The target is a DUF1036 domain-containing protein from Hyphomicrobiales.

Target sequence: MALVSGLALAGLVGLPAPAMADLRLCNTTSGRVGVAIGYLDGPVWVTEGWFNLKPGRCETIIRGQLNSRFFYLHAVDYDRGGDWSGTNILCVRDTEFSIRGPLDCYARGFERAGFIEIDTGQQSDWTVELGDGGLVTSRP

Starting minibinder: GSSEEEERYFKKVARLAKEEGDYEGAYEALKEIKSSYMRSKVLKRVLEALSPEERKEFLELQEKMRQ

This is the structural model for those sequences.
């Protein structure tokens, strides 16, 4: 007599675990650079900054909340007036911040900045390099 | 920072750099801005108001004065 007991566990199919990304940011320029990042925390956009990078230095940003394929980056060159900007408008402010939500930046006393979309390909480690002339390159 | 504060700094630095050719004075005025982000926004706007040759000279002075 064959028993059909295996079907009792069919409802326990696990969902994929969110991917974790260790983000490393490298400043390959001769200027001091400030970086803001943007990501989704569930349904809510979040921006955080400023991560300050000395000339030629890298910093590792470990965010459990960076558990999606995409994150967003905006940066400014404090010494030479350059920037790294994209088309995704999110909120920032003058001092260090963690801002929830992308709307009504000015009404909330914040500034607007254009962020570049970075595709990590769902890798566990990702490096973004900021170079002269607004150059952005990224790799595992 | 407020947009009024940023605008006041921009006008001061642009006058010194563009209208008066006083690059050292413009550098010192930029240094008065305590927020690094606001300073970078003012610097960017000032550079956009300068010619390519003026930008090169101004940035060279800034690098020299940082040392």
């Amino acid at each position: 007599m064959a028993l059909v007991s295996g079907l009792a566990l069919a409802g326990l199919v696990g969902l994929p675990a969110p991917a974790m990304a260790d983000l490393r940011l490298c400043n390959t320029t001769s200027g001091r650079v400030g970086v803001a990042i943007g990501y989704l925390d569930g349904p809510v956009w979040v921006t955080e900054g400023w991560f300050n990078l000395k000339p030629g230095r890298c910093e590792t940003i470990i965010r459990g909340q960076l558990n999606s394929r995409f994150f967003y980056l905006h940066a400014v060159d404090y010494d030479r007036g350059g920037d790294w900007s994209g088309t995704n408008i999110l909120c920032v402010r003058d001092t260090e911040f963690s801002i929830r939500g992308p709307l009504d930046c000015y009404a909330r006393g914040f500034e607007r900045a254009g962020f570049i979309e970075i595709d990590t390909g769902q890798q566990s480690d990702w490096t973004v390099e900021l170079g002269d002339g607004g150059l952005v390159t990224s790799r595992p | 920072g407020s947009s009024e504060e940023e605008e006041r700094y921009f006008k001061k630095v642009a006058r010194l750099a563009k209208e008066e050719g006083d690059y050292e004075g413009a550098y010192e005025a930029l240094k008065e801005i305590k927020s690094s982000y606001m300073r970078s926004k003012v610097l960017k706007r000032v550079l956009e108001a300068l010619s390519p040759e003026e930008r090169k000279e101004f940035l060279e002075l800034q690098e020299k004065m940082r040392q």

All the structures and binding effects below come from computational prediction, and none has been measured.

## Mutant 1: p.Lys41Tyr

The interface after p.Lys41Tyr is predicted to be far less stable than in the starting design. Lys41, on the binder's third helix, forms a salt bridge with target Glu111. Tyrosine cannot supply that positive charge, which may be why the mutant has no reliable placement on the target. Lys41 stays.

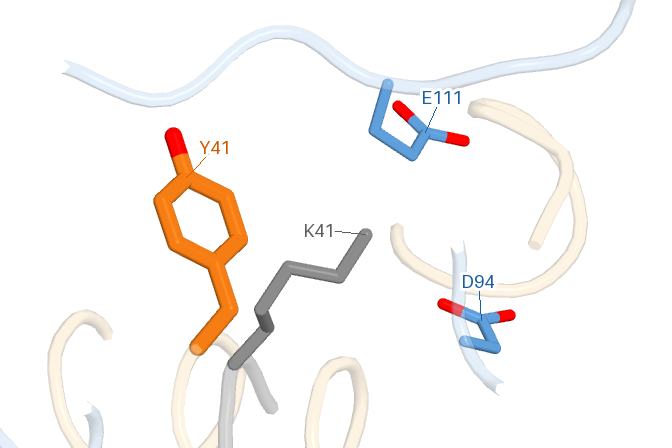
p.Lys41Tyr near target Asp94 and Glu111, with the old side chain gray, the new one orange and target residues blue. Only one of the repeated predictions is pictured each time, with dashes for its possible hydrogen bonds; the text counts only contacts that most of the models share.

## Mutant 2: p.Ser36Glu

In the binder, p.Ser36Glu is expected to raise affinity. Ser36, on helix 3, rests against target Tyr78. Glutamate keeps that contact and adds a salt bridge to target Arg32, so its extra reach and negative charge probably account for the gain. This becomes the best design so far.

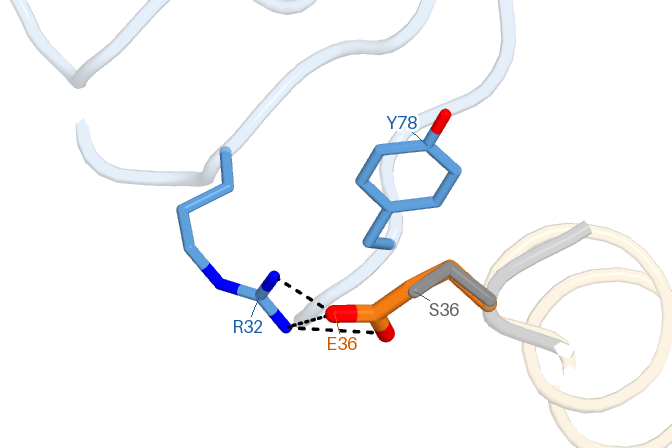
p.Ser36Glu with target Arg32 and Tyr78.

## Mutant 3: p.Ser2Lys

Introducing p.Ser2Lys is predicted to lower binding. Ser2, in the binder's N-terminal loop, hydrogen-bonds to target Glu111. Lysine pairs with target Asp94 instead, and the binder shifts position. The new salt bridge apparently fails to repay the lost hydrogen bond and the rearrangement, so Ser2 is kept.

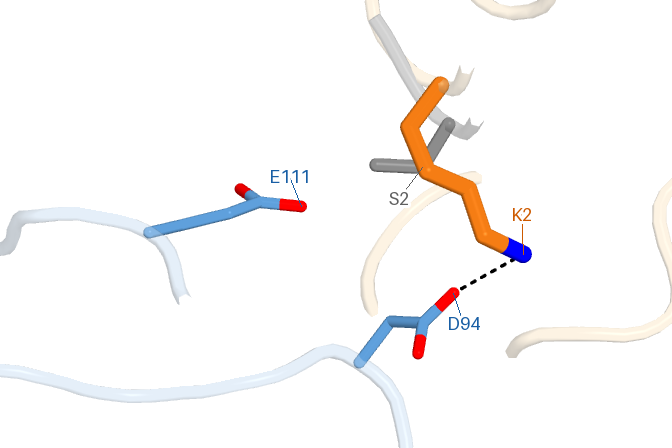
p.Ser2Lys with target Asp94 and Glu111.

## Mutant 4: p.Ser40Met

The short version for p.Ser40Met: about the same predicted binding. Serine at this helix 3 position lies against target Val76 and Tyr78, and methionine meets the same residues. The longer, more hydrophobic side chain finds no new partner, and the replacement is not carried forward.

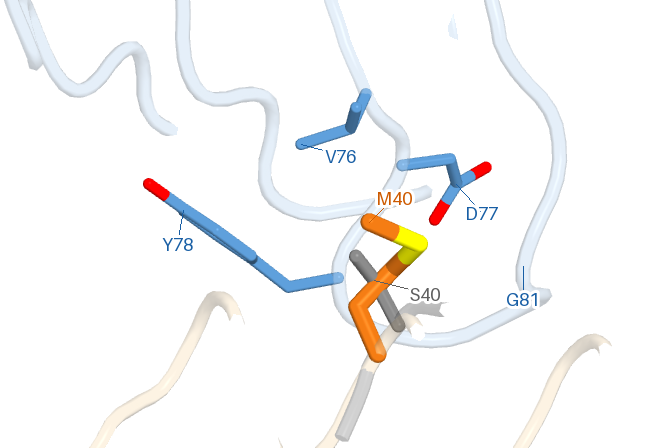
p.Ser40Met beside target Val76, Tyr78 and Gly81.

## Mutant 5: p.Tyr37Phe

Predicted affinity with p.Tyr37Phe declines from the best design so far. Tyr37 on helix 3 sits against target Trp50, Val76, Val92 and Asp94. Phenylalanine keeps these and also touches target Glu111, but binder Ser40 loses contact with Val76. The tyrosine hydroxyl may suit this partly charged patch, although no specific hydrogen bond is evident. Tyr37 stays.

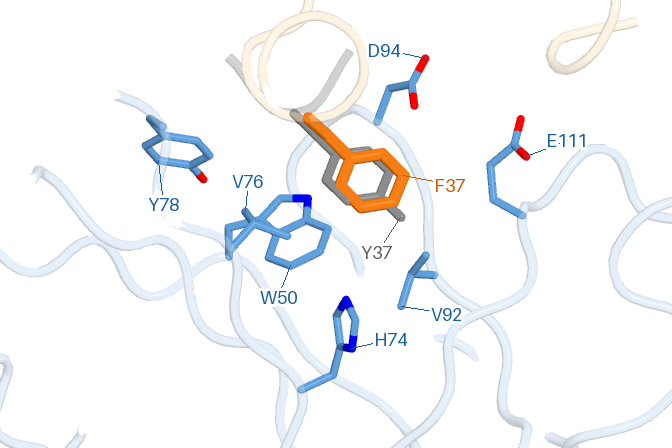
p.Tyr37Phe among target Trp50, Val76, Val92, Asp94 and Glu111.

## Mutant 6: p.Leu43Asp

The modelled interface is much less stable after p.Leu43Asp. Leu43 on helix 3 leans on target Arg80 and Gly81, whereas the aspartate mutant yields no trustworthy bound structure. An acid near arginine can look attractive, but this spot seems to need leucine's nonpolar bulk, and burying a charge is costly. The replacement is dropped.

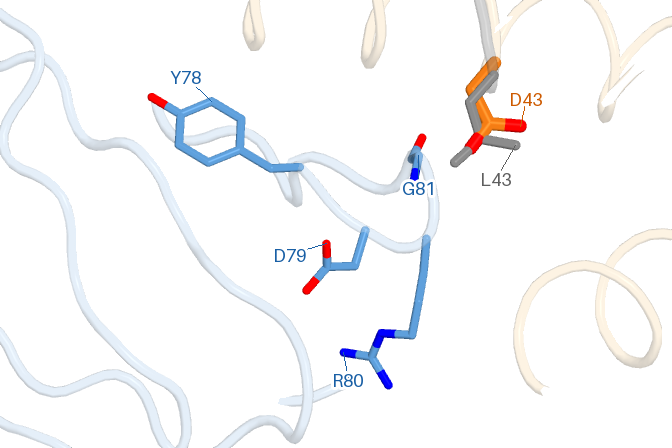
p.Leu43Asp beside target Asp79, Arg80 and Gly81.

## Mutant 7: p.Met38Ala

The replacement p.Met38Ala is expected to improve affinity. Both methionine and alanine at this helix 3 position only graze target Asp94. Elsewhere, binder Glu6 now lies near Asp94, a like-charge approach that would hardly help. The contacts do not explain the gain, but Ala38 joins Glu36 in the best design so far.

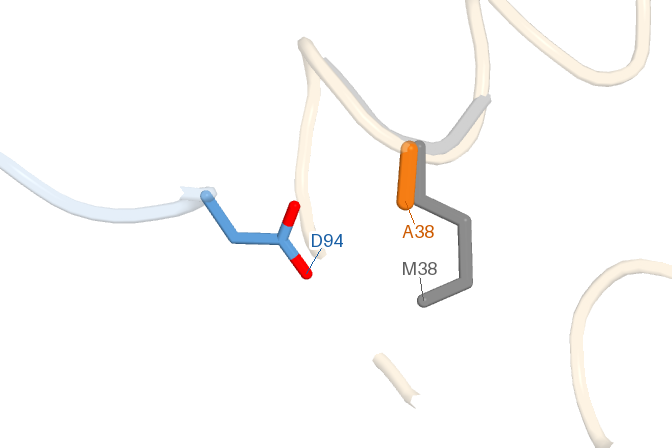
p.Met38Ala near target Asp94.

## Mutant 8: p.Glu36Trp

Introducing p.Glu36Trp sharply lowers predicted binding. Tryptophan still lies against target Arg32 and Tyr78, but it cannot form glutamate's salt bridge. Binder Ser35 gains a hydrogen bond to the backbone of target Asp94 without rescuing the result. The lost charge pair, perhaps compounded by the large ring, is the likely cause. Glu36 stays.

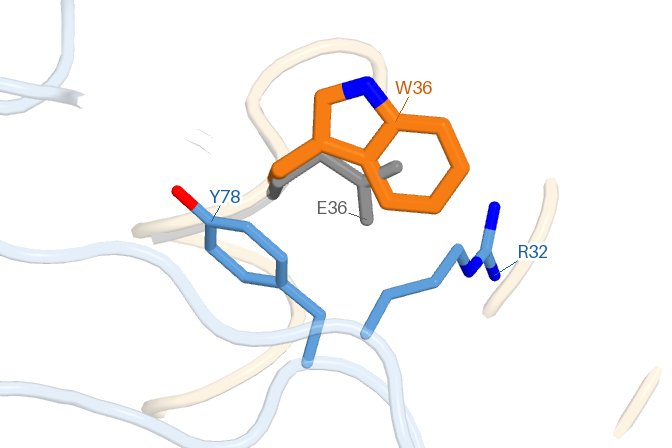
p.Glu36Trp with target Arg32 and Tyr78.

## Mutant 9: p.Lys44Thr

In short, expect much worse binding from p.Lys44Thr. Lys44 on helix 3 runs along target Gly81 and Asp83 and forms a salt bridge with the latter. With threonine, the binder cannot be placed convincingly. A short, neutral side chain presumably lacks both the reach and the charge for this site, so lysine is retained.

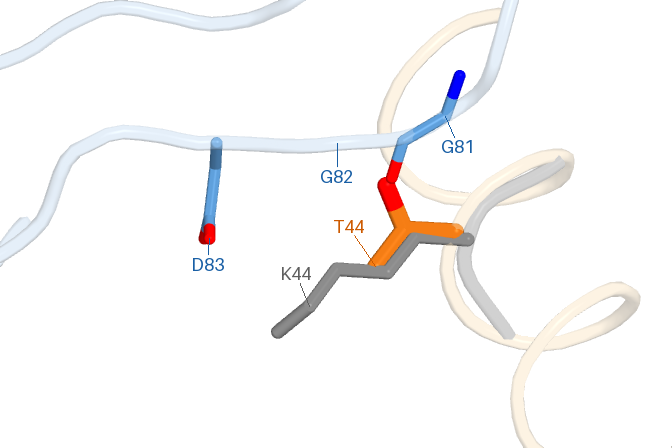
p.Lys44Thr, overlaid on the earlier design's pose, with target Gly81, Gly82 and Asp83.

## Mutant 10: p.Leu59His

Computed affinity for p.Leu59His falls far below that of the best design so far. Leu59, on the binder's fourth helix, contacts target Arg80, and so does histidine, so the contacts alone do not explain the drop. Possibly leucine suits the aliphatic part of the arginine better than a polar ring does. Leu59 stays.

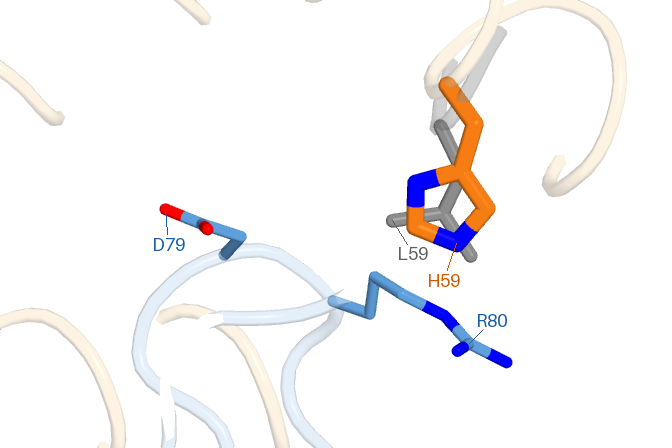
p.Leu59His beside target Asp79 and Arg80.

## Mutant 11: p.Tyr37Met

After p.Tyr37Met, the interface is predicted to be less stable. Methionine keeps target Trp50, Val76 and Asp94 as neighbours but trades Val92 for Tyr78. Binder Glu6 moves away from the like-charged target Glu111, while binder Ser40 again loses Val76. Together with the phenylalanine result, this suggests that neither hydrophobicity nor a ring alone matches tyrosine, which is kept.

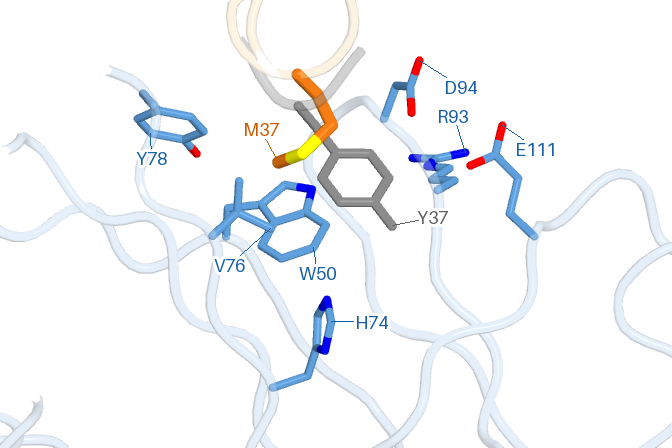
p.Tyr37Met among target Trp50, Val76, Tyr78 and Asp94.

## Mutant 12: p.Ser40Phe

In the binder, p.Ser40Phe is expected to raise affinity. Phenylalanine retains serine's contacts with target Val76 and Tyr78 and extends to Gly81. Glycine leaves its backbone accessible, and a flat, rigid ring may cover this surface better than flexible methionine does. The best design so far now carries Glu36, Ala38 and Phe40.

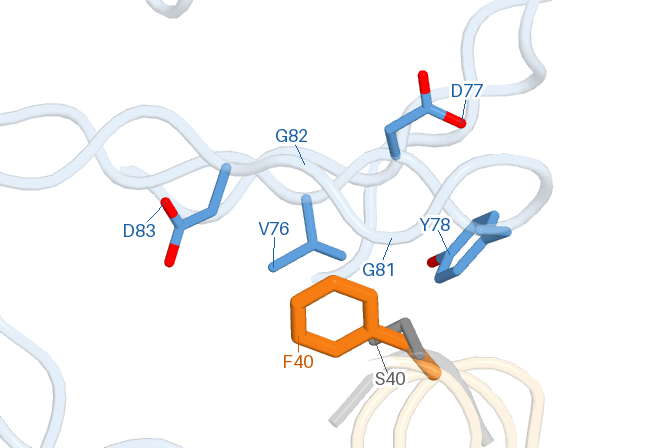
p.Ser40Phe with target Val76, Tyr78 and Gly81.

## Mutant 13: p.Glu36Gly

Introducing p.Glu36Gly is predicted to weaken binding. The salt bridge to target Arg32 disappears, and contact with target Tyr78 becomes marginal, although binder Phe40 picks up target Asp83. As with serine and tryptophan, the missing charge is a plausible reason, and glycine may also loosen the helix. Glu36 is retained.

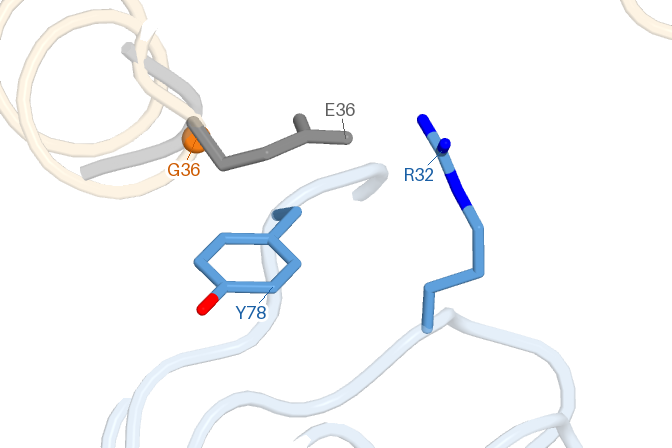
p.Glu36Gly with target Arg32 and Tyr78.

## Mutant 14: p.Phe40Ile

The short version for p.Phe40Ile: far worse predicted binding. Isoleucine touches target Val76, Tyr78 and Gly81, as phenylalanine does, and adds Asp77. Meanwhile, Gly81 loses contact with binder Leu43 and gains it with binder Lys44. Branching close to the backbone may disturb the local fit, suggesting that shape matters more here than hydrophobicity. Phe40 stays.

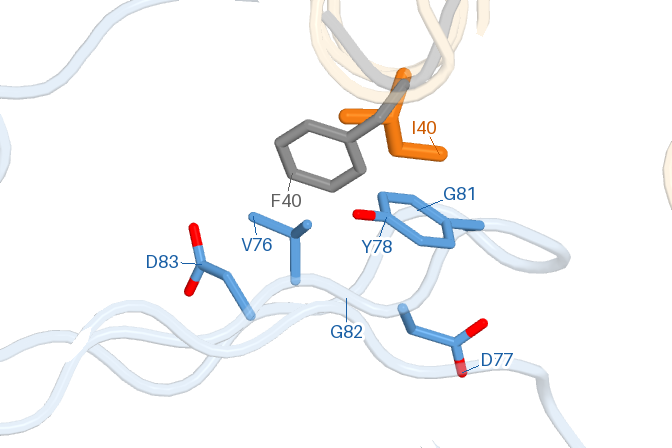
p.Phe40Ile with target Val76, Asp77, Tyr78 and Gly81.

## Mutant 15: p.Leu43Asp

Predicted affinity for p.Leu43Asp, now alongside Ala38 and Phe40, declines steeply from the best design so far. Leucine's contacts with target Arg80 and Gly81 give way to an aspartate with no consistent partner. The losses spread: binder Phe40 leaves target Tyr78, binder Leu59 leaves Arg80, and binder Arg66 loses its salt bridge to target Asp79. Leu43 appears to help seat both helices 3 and 4, and it is kept.

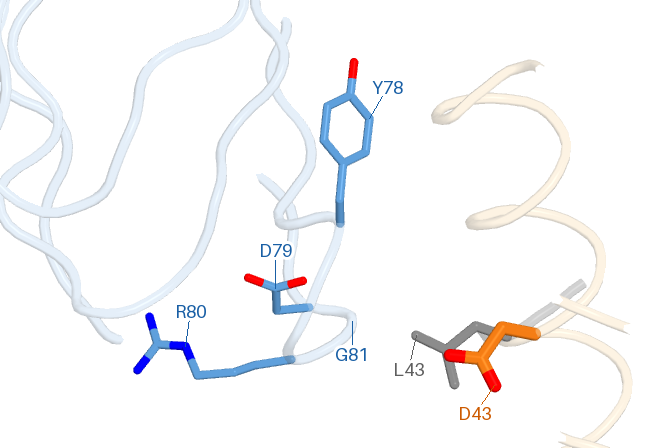
p.Leu43Asp with target Tyr78, Asp79, Arg80 and Gly81.

## Mutant 16: p.Glu6Tyr

The modelled interface after p.Glu6Tyr is about as stable as before. Glu6, on the binder's first helix, sits near the acidic target residues Asp94 and Glu111. Tyrosine removes that like-charge approach but makes no lasting target contact, which suggests the repulsion costs little. The replacement is not carried forward.

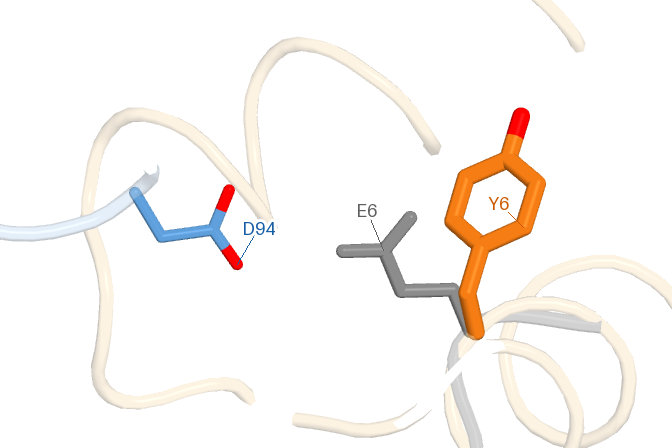
p.Glu6Tyr near target Asp94.

## The resulting design

The best design overall is p.Ser36Glu + p.Met38Ala + p.Ser40Phe. It is predicted to bind far better than the starting design, and its interface is modelled with confidence.

Final sequence: GSSEEEERYFKKVARLAKEEGDYEGAYEALKEIKSEYARFKVLKRVLEALSPEERKEFLELQEKMRQ

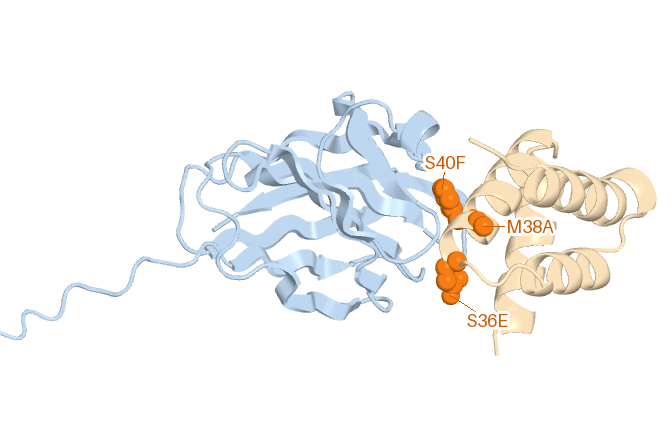
The final complex, with the target pale blue, the binder pale orange and the side chains that differ from the start as orange spheres.

## What this target wants from a binder

The predictions favor an interface built around binder helix 3, with aromatic and nonpolar side chains at its centre. Tyrosine at 37 covers target Trp50, Val76, Val92 and Asp94. Phenylalanine at 40 spans target Val76, Tyr78 and Gly81, and leucine at 43 meets target Arg80 and Gly81.

Around that centre, they favor complementary charges: binder Glu36 for target Arg32, binder Lys41 for target Asp94 and Glu111, and binder Lys44 for target Asp83. Helix 4 contributes Leu59 against target Arg80. Binder Arg66 pairs with target Asp79 and binder Ser35 hydrogen-bonds to the backbone of target Asp94, though neither is tested by replacement. Alanine is preferred over methionine at binder position 38, for reasons that remain unclear.

On the binder, the predictions argue against removing the charges at 36, 41 or 44, swapping Tyr37 for phenylalanine or methionine, and placing isoleucine at 40, aspartate at 43, histidine at 59 or lysine at 2. An added contact is a poor guide on its own, so check what the rest of the interface gives up for it.